Redesigning a three-helix minibinder against an odorant-binding protein from Sitophilus

The target is a general odorant-binding protein 72-like from Sitophilus, the grain weevils. Proteins of this family are small and are thought to carry odour molecules in insects. The binder is an 89-residue minibinder that presents three helices to it. Every structure and every outcome described here is computed by a model; none has been measured.

Target sequence: MSQFTKYFVFLLCASSTLAMFDESTLSDDMKKMFKILHDICVNQSGASEALINKLKIAEFPEGDKNIKCYVKCLLVQTGAMDLQGNVDVEAAMDAIPDALKDGIRVGAQHCVAKFDHVTDHCQKAYLLVQCLYEVDAEAYMMV
Starting binder sequence: DEEMRELHRAAKKVANHMNGRDGFILMLLVNLIIRQRPDPGGREAYRELLETLLRMVKSFKEEVRRAGGNPEAEEAIDELLRIIRELLA

A model of the two together, with the target as the first chain:
């Protein structure tokens, strides 16, 4: 049995997750925001919906550049990564509620340091998301 | 961009009164609004996201009042609502 099905769904989609990330607990306004973000990043990357659905269940297909650039787009649009592919962990911590900072900071510092050498921004974003999932699977969010 | 920094600061004060999930989602929405503002093709999305933020913050105000009220939370909420309404005007 994959541990992924026990703890993860696309950003609150699957029935086996904690209630906090359950799509049925999202308001219509939250869903609308996520759809807008999704559509922006599909248009920018050309990523296929079939591969995006795999990301939502924490499967990370290899060999598709567009899905990696979709992930980069998500990080850029939410302020986690700048246009030069840099991640400033402390600046990113300012973009979240104070109560969440301590739980996220150490994992983010670890993952950013691990892939700081990666020059392809889409590949870097894709590796970062996988690393963050490995560090704290319960905090994983994908649209 | 002082307007967007003011929006961000006011939103963070509100998010700190929410549960962790809802506060995180509120801040994602605010960051997305800020990202869309300079984009010439993003004007419709910018306004739509601001209206979405307005509805979410109004809903949270009602939740706080139903829970018996919280003067600090209500002050933060009313300041954020004022800023959103000015941006939408």
């Amino acid at each position: 049995m994959s541990q992924f099905t026990k703890y993860f769904v696309f950003l609150l989609c699957a029935s086996s997750t904690l209630a906090m990330f359950d799509e049925s607990t999202l308001s219509d306004d939250m869903k609308k925001m996520f759809k807008i973000l999704h559509d922006i990043c599909v248009n920018q990357s050309g990523a296929s919906e079939a591969l995006i659905n795999k990301l939502k269940i924490a499967e990370f297909p290899e060999g598709d550049k567009n899905i990696k650039c979709y992930v980069k787009c998500l990080l850029v649009q939410t302020g986690a990564m700048d246009l030069q592919g840099n991640v400033d962990v402390e600046a990113a911590m300012d973009a979240i509620p104070d109560a969440l900072k301590d739980g996220i900071r150490v994992g983010a510092q670890h993952c950013v340091a691990k892939f700081d050498h990666v020059t392809d921004h889409c590949q870097k974003a894709y590796l970062l998301v996988q690393c963050l999932y490995e560090v704290d699977a319960e905090a994983y969010m994908m649209v | 961009d002082e307007e967007m920094r003011e929006l961000h600061r006011a939103a963070k004060k509100v998010a700190n009164h929410m549960n962790g999930r809802d506060g995180f989602i509120l801040m994602l929405l605010v960051n997305l609004i800020i990202r869309q503002r300079p984009d010439p093709g993003g004007r419709e999305a910018y306004r739509e996201l601001l209206e979405t933020l307005l509805r979410m913050v109004k809903s949270f105000k009602e939740e706080v009042r139903r829970a018996g009220g919280n003067p600090e939370a209500e002050e933060a909420i009313d300041e954020l609502l004022r800023i959103i309404r000015e941006l939408l005007a």

The target site is largely greasy, with M30, M33, F34, I36 and L37 near its middle. Charged residues flank it: D29 and K32 on one side, D94, D98 and K101 on the other. In the starting design, binder helix 1 faces D94 and D98, helix 2 crosses the greasy middle, and helix 3 lies over D29, K32 and I36. Each candidate below changes the working design, the best found so far. Its substitutions are kept only if binding is predicted to improve.

The first candidate combines I25Y and R55V. In the starting design, I25 on helix 2 rests on target M30 and F34, while R55 on helix 3 forms a salt bridge, a pairing of opposite charges, with target D29. With I25Y and R55V in place, predicted binding is weaker than for the working design. Y25 reaches more of the target, adding L26 and M141, but V55 keeps only loose contact with D29. Losing the charge pair may outweigh the extra tyrosine contacts.

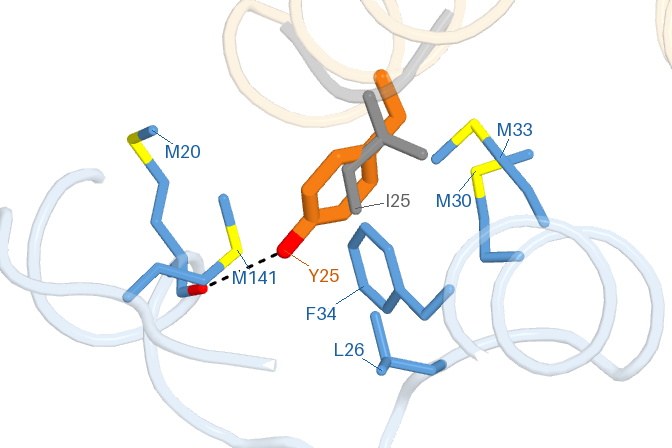
I25Y, with the old side chain in gray, the new one in orange and target residues including M30, F34 and M141 in blue. The close-ups each come from a single predicted structure, whose polar contacts are dashed; only those that persist from model to model count as bonds in the text.

The next candidate returns to the starting residues and tries I25L with E48R. E48, on helix 3, pairs its negative charge with target K32 and also touches I36. The I25L, E48R variant's affinity for the target is estimated to be far lower than that of the working design. L25 still touches M30 and F34, so the likelier problem is R48, which places a positive charge near positively charged K32 and keeps only the I36 contact.

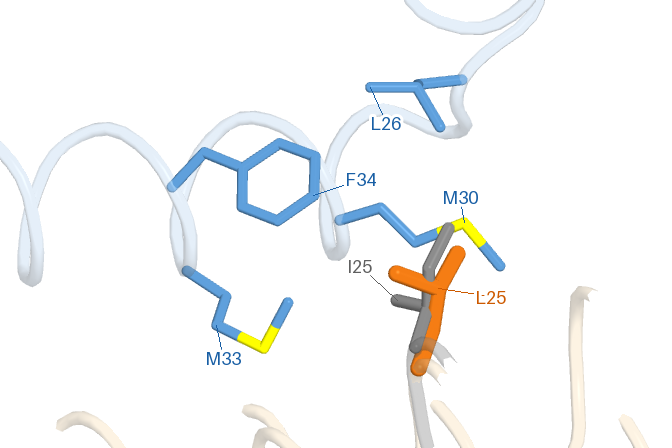
I25L beside target residues L26, M30, M33 and F34.

N16H, L28F and L49K come together next. N16 on helix 1 hydrogen-bonds to target D98, L28 on helix 2 touches T78, and L49 on helix 3 covers M33 and I36. Introducing all three into the binder is predicted to lower its affinity for the target by a large margin. The model does not place the new side chains reliably, so their contacts cannot be read. One plausible factor is the charge that L49K brings to a greasy patch.

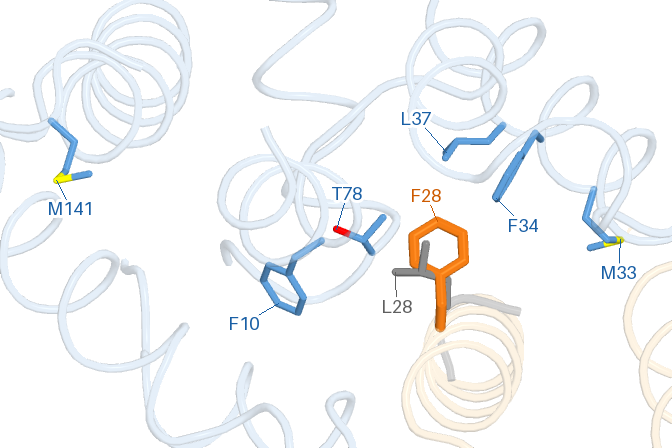
L28F near target residues M33, F34, L37 and T78.

M27Q and R55K form another pair. M27, on helix 2, sits against target A95 and I96; R55 is the partner of D29. With M27Q and R55K in place, binding to the target is predicted to be much weaker than for the working design. The whole binder shifts, Q27 grazes only A95, and K55 touches D29 without a salt bridge. Polar glutamine probably suits this greasy spot less well than methionine, though the shift blurs the cause.

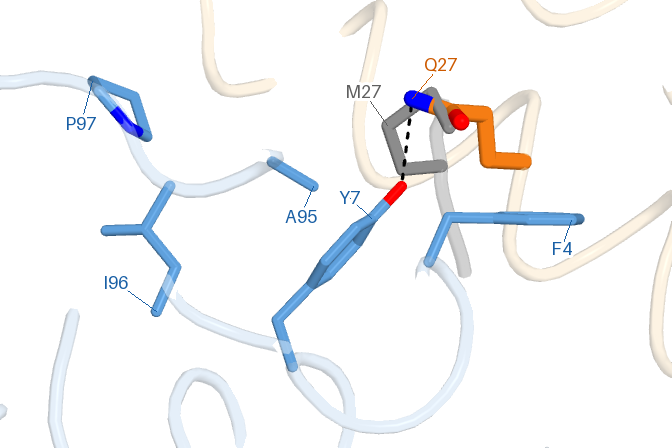
M27Q near target residues A95, I96 and P97.

Now N16Q, I25V and N31M are tried together. N16 bonds to D98, I25 covers M30 and F34, and N31 on helix 2 hydrogen-bonds to the backbone of target A95. The triple variant's affinity for the target is estimated to be lower than that of the working design. Q16 finds no lasting partner, V25 touches M30 and M33 but not F34, and M31 only brushes Q77 and T78. The lost polar contacts at 16 and 31 may both contribute.

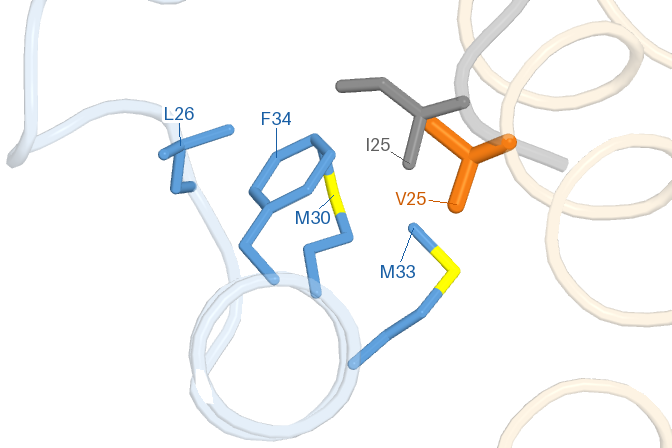
I25V beside target residues L26, M30, M33 and F34.

N31E and R35H change two neighbours on helix 2. N31 bonds to the backbone of A95, and R35 lies along target Q77. Introducing N31E and R35H into the binder is predicted to lower its affinity for the target. E31 rests on T78 and A95, while H35 touches V76 and hydrogen-bonds to Q77. The contacts do not explain the loss, since both new residues stay engaged.

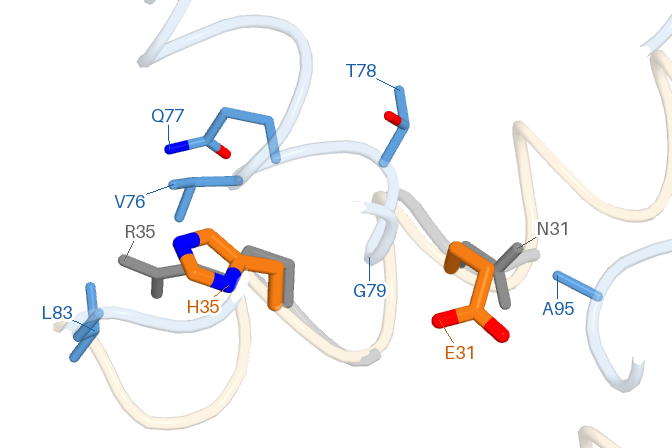
N31E and R35H near target residues V76, Q77, T78 and A95.

G20P and L32M also fall on helix 2. G20 hardly meets target L100, whereas L32 covers M33, L37 and Q77. With G20P and L32M in place, predicted binding to the target is stronger than for the working design, so both are carried forward. P20 now rests on L100, and M32 keeps M33 and L37. The added greasy contact at 20 may help, but the two changes are not separated.

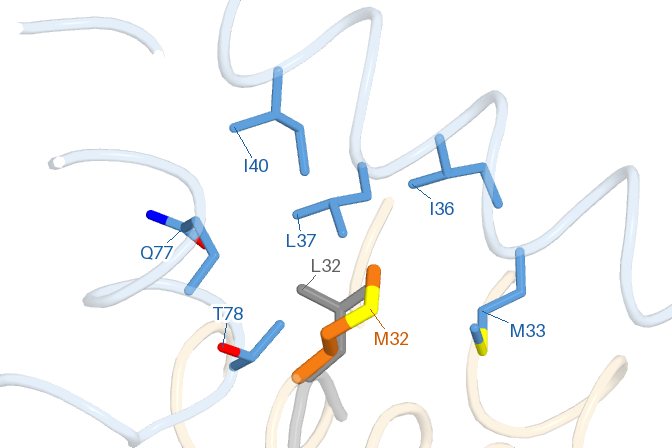
L32M among target residues M33, I36, L37 and Q77.

From this new working design, R21Q and M32S are tested. R21, on helix 2, hydrogen-bonds to target T25 and touches M20; M32 lies on M33 and L37. The R21Q, M32S variant's affinity for the target is estimated to be far lower than that of the working design. Q21 turns up against Y7 instead, and S32 trades its greasy contacts for hydrogen bonds with the backbone of Q77. Small, polar serine is probably a poor fit beside M33 and L37.

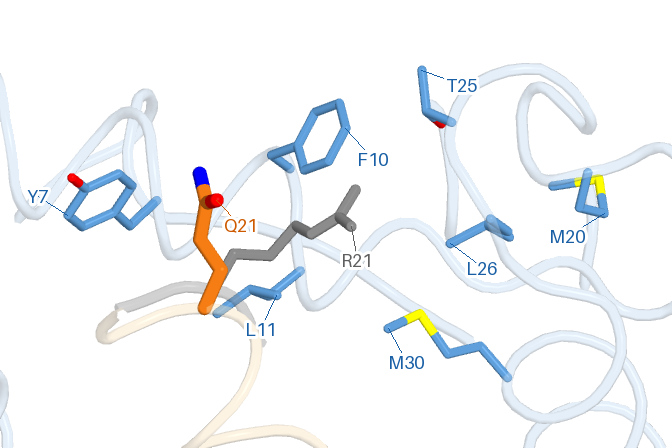
R21Q near target residues Y7, M20, T25 and M30.

K12L and P20I follow. K12, on helix 1, forms salt bridges with target D94 and D98; P20 sits on L100. Introducing K12L and P20I into the binder is predicted to lower its affinity for the target greatly. I20 still covers L100 and adds A99, but L12 only skims D94, I96 and P97. An uncharged side chain cannot pair with the two aspartates, which likely accounts for part of the loss.

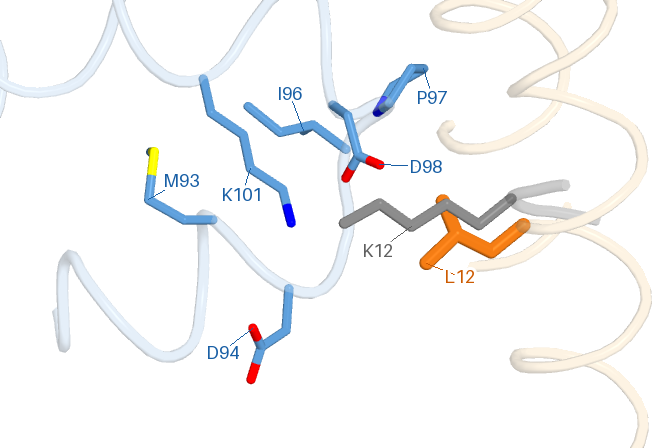
K12L near target residues D94, I96, P97, D98 and K101.

A15E, I25V and L28I make up another triple. A15 on helix 1 scarcely meets target P97, I25 covers M30, M33 and F34, and L28 touches M33 and T78. With all three in place, predicted binding is about the same as for the working design, so none is carried forward. V25 gives up F34, I28 gains A95, and E15 barely reaches D94. K12 and N16 also lose contacts with D98, so gains and losses may roughly cancel.

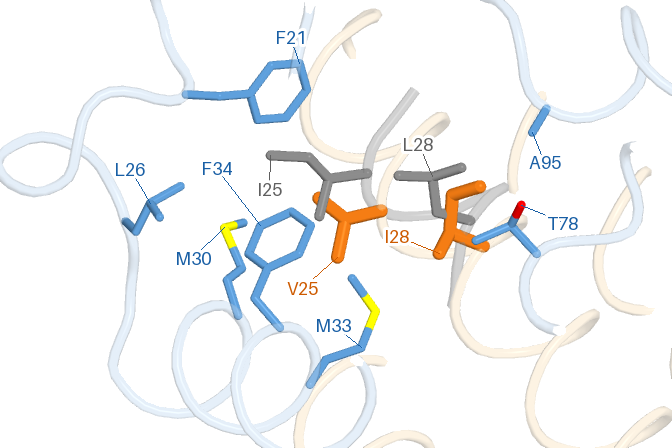
L28I and I25V among target residues M30, M33, F34, T78 and A95.

K12I, A15K and D22L come next. K12 pairs with D94 and D98, A15 has little contact, and D22 on helix 2 lies against target M30. The triple variant's affinity for the target is estimated to be far lower than that of the working design. K15 hydrogen-bonds to the backbone of D94, yet I12 merely grazes that residue and L22 finds no steady contact. The new lysine apparently does not make up for the one removed.

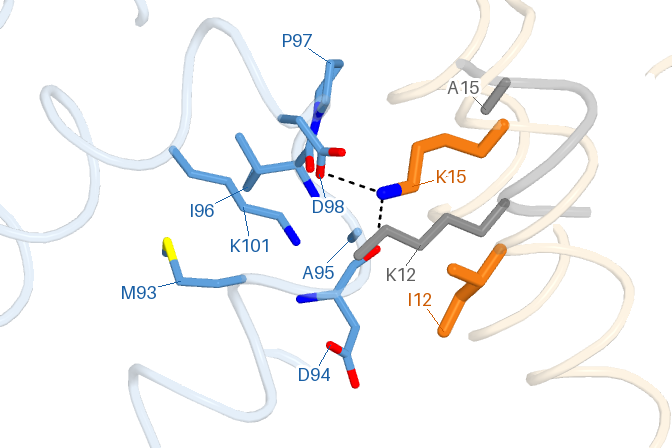
K12I and A15K near target residues D94, P97, D98 and K101.

F24V is paired with R35L, both on helix 2. F24 spans target M20, I96, P97, L100 and M141, and R35 lies along V76 and Q77. Introducing F24V and R35L into the binder is predicted to lower its affinity for the target by a wide margin. L35 keeps both of its neighbours, but V24 touches only P97. Valine is probably too small to fill the space phenylalanine occupied.

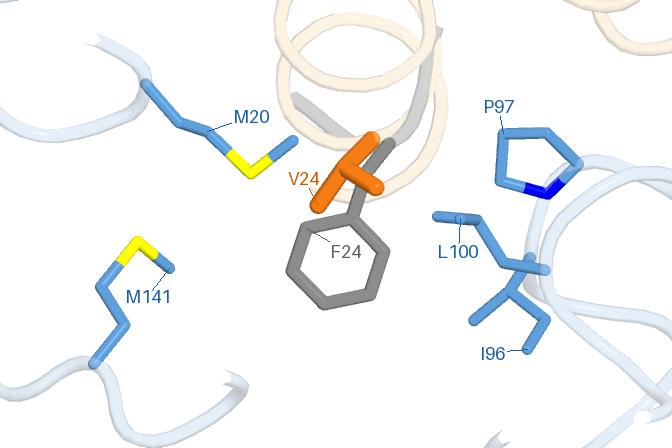
F24V among target residues M20, I96, P97, L100 and M141.

L28I, L29A and N31Q alter three nearby positions. L28 touches M33 and T78, L29 rests on M33, and N31 hydrogen-bonds to the backbone of T78. With these substitutions in place, binding to the target is predicted to be stronger than for the working design, and all three are carried forward. I28 keeps M33, A29 barely meets it, and Q31 lies on T78 and A95. M32 also gains I36. The longer glutamine may help by reaching both neighbours, but no variant isolates it.

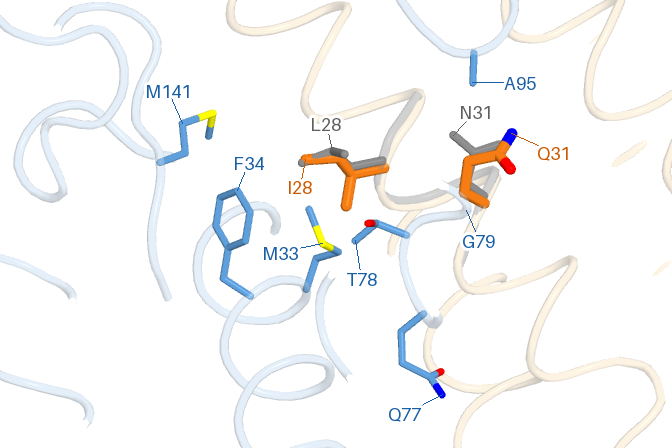
N31Q and L28I near target residues M33, T78 and A95.

K12E, E48Q and R55Q change three charged residues in the updated design. K12 pairs with D94 and D98, E48 with K32, and R55 with D29. The triple variant's affinity for the target is estimated to be far lower than that of the working design. E12 has no steady partner, Q48 only brushes I36, and Q55 only brushes D29. All three salt-bridge positions lose their pairing, and E12 would also face aspartates of its own charge.

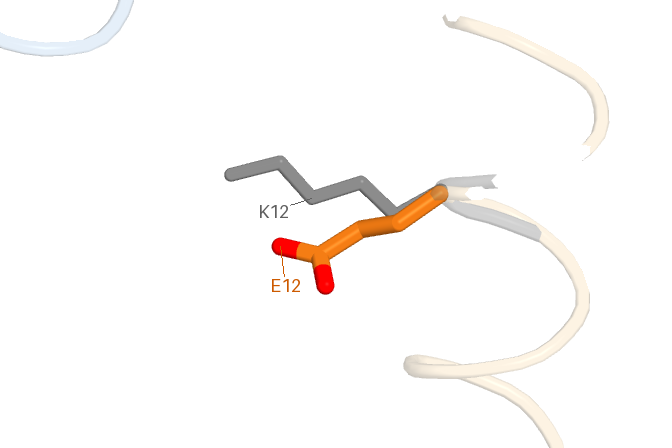
K12E, with the old binder laid onto the new pose and no target residue close enough to be drawn.

E3D, E6R and R35N are tried together. E3 and E6, on helix 1, have no steady contact with the target, while R35 covers V76 and Q77. Introducing the three into the binder is predicted to lower its affinity for the target. D3 and R6 still touch nothing, which draws attention to position 35. There N35 hydrogen-bonds to the backbone of V76 and Q77, so the contacts alone do not explain the drop.

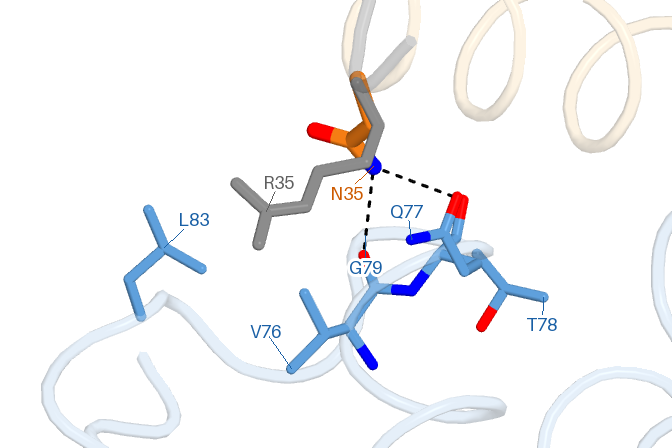
R35N near target residues V76, Q77, T78 and L83.

K12R and E48F test a milder change and a drastic one. K12 again pairs with D94 and D98, and E48 with K32. With K12R and E48F in place, predicted binding to the target is far weaker than for the working design. R12 holds D94 but not D98, and F48 still covers K32 and I36 without a charge to offer. Lost charge pairing on both helices is a reasonable suspect.

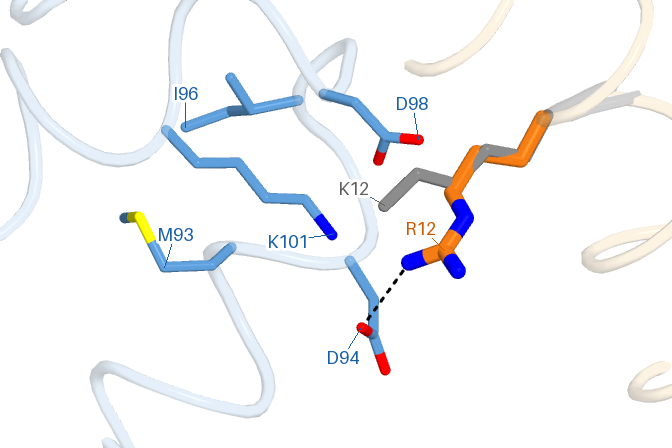
K12R near target residues D94, D98 and K101.

N16H, M32I and R35W form another triple. N16 bonds to D98, M32 covers M33, I36 and L37, and R35 lies on V76 and Q77. The triple variant's affinity for the target is estimated to be far lower than that of the working design. W35 adds L83, but H16 has no steady contact and I32 keeps only L37. The bulkier tryptophan evidently does not compensate for what is lost elsewhere.

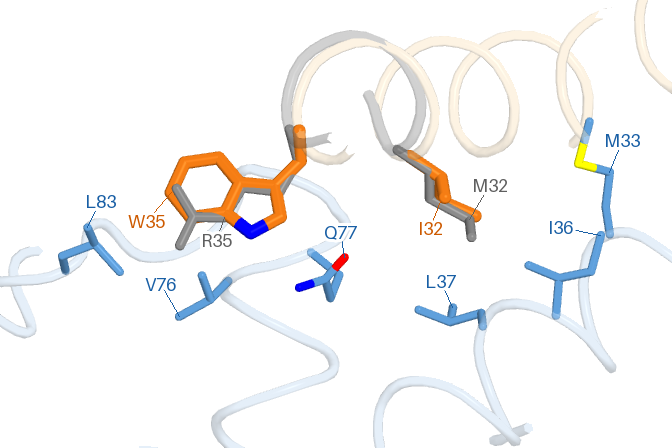
M32I and R35W among target residues M33, I36, L37, V76, Q77 and L83.

The best design overall therefore carries G20P, L28I, L29A, N31Q and L32M, and its binding is predicted to be far stronger than that of the starting design.

Final binder sequence: DEEMRELHRAAKKVANHMNPRDGFILMIAVQMIIRQRPDPGGREAYRELLETLLRMVKSFKEEVRRAGGNPEAEEAIDELLRIIRELLA

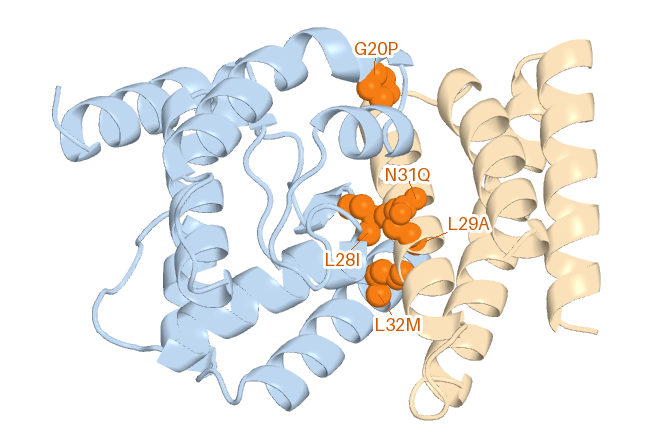
The whole final complex, with the target in pale blue, the binder in pale orange and the side chains that differ from the start as orange spheres.

The predictions favor a binder that matches charges at the edges of this site and fills its greasy middle. On helix 1, they favor lysine at 12, facing target D94 and D98: leucine, isoleucine, glutamate and even arginine all came with large losses. Asparagine at 16 suits D98 better than histidine or glutamine appeared to. On helix 3, glutamate at 48 answers K32 and arginine at 55 answers D29; no replacement at either position appeared in an improved design.

On helix 2, the predictions favor phenylalanine at 24 and methionine at 27 and 32, large greasy side chains for a greasy surface. Serine and isoleucine at 32 both came with large losses. Proline at 20, isoleucine at 28, alanine at 29 and glutamine at 31 belong to the improved designs, though their separate shares are unknown. Arginine is favored at 21, where it bonds to T25, and at 35, where four replacements all came with losses that contacts do not fully explain. Isoleucine at 25 remains the safe choice, although valine was tolerated once.

What to avoid is removing or reversing a charge opposite D29, K32, D94 or D98, and putting small or polar side chains against M33, L37 and I96. Most substitutions were tested in company, so these are leanings, not settled rules for each residue.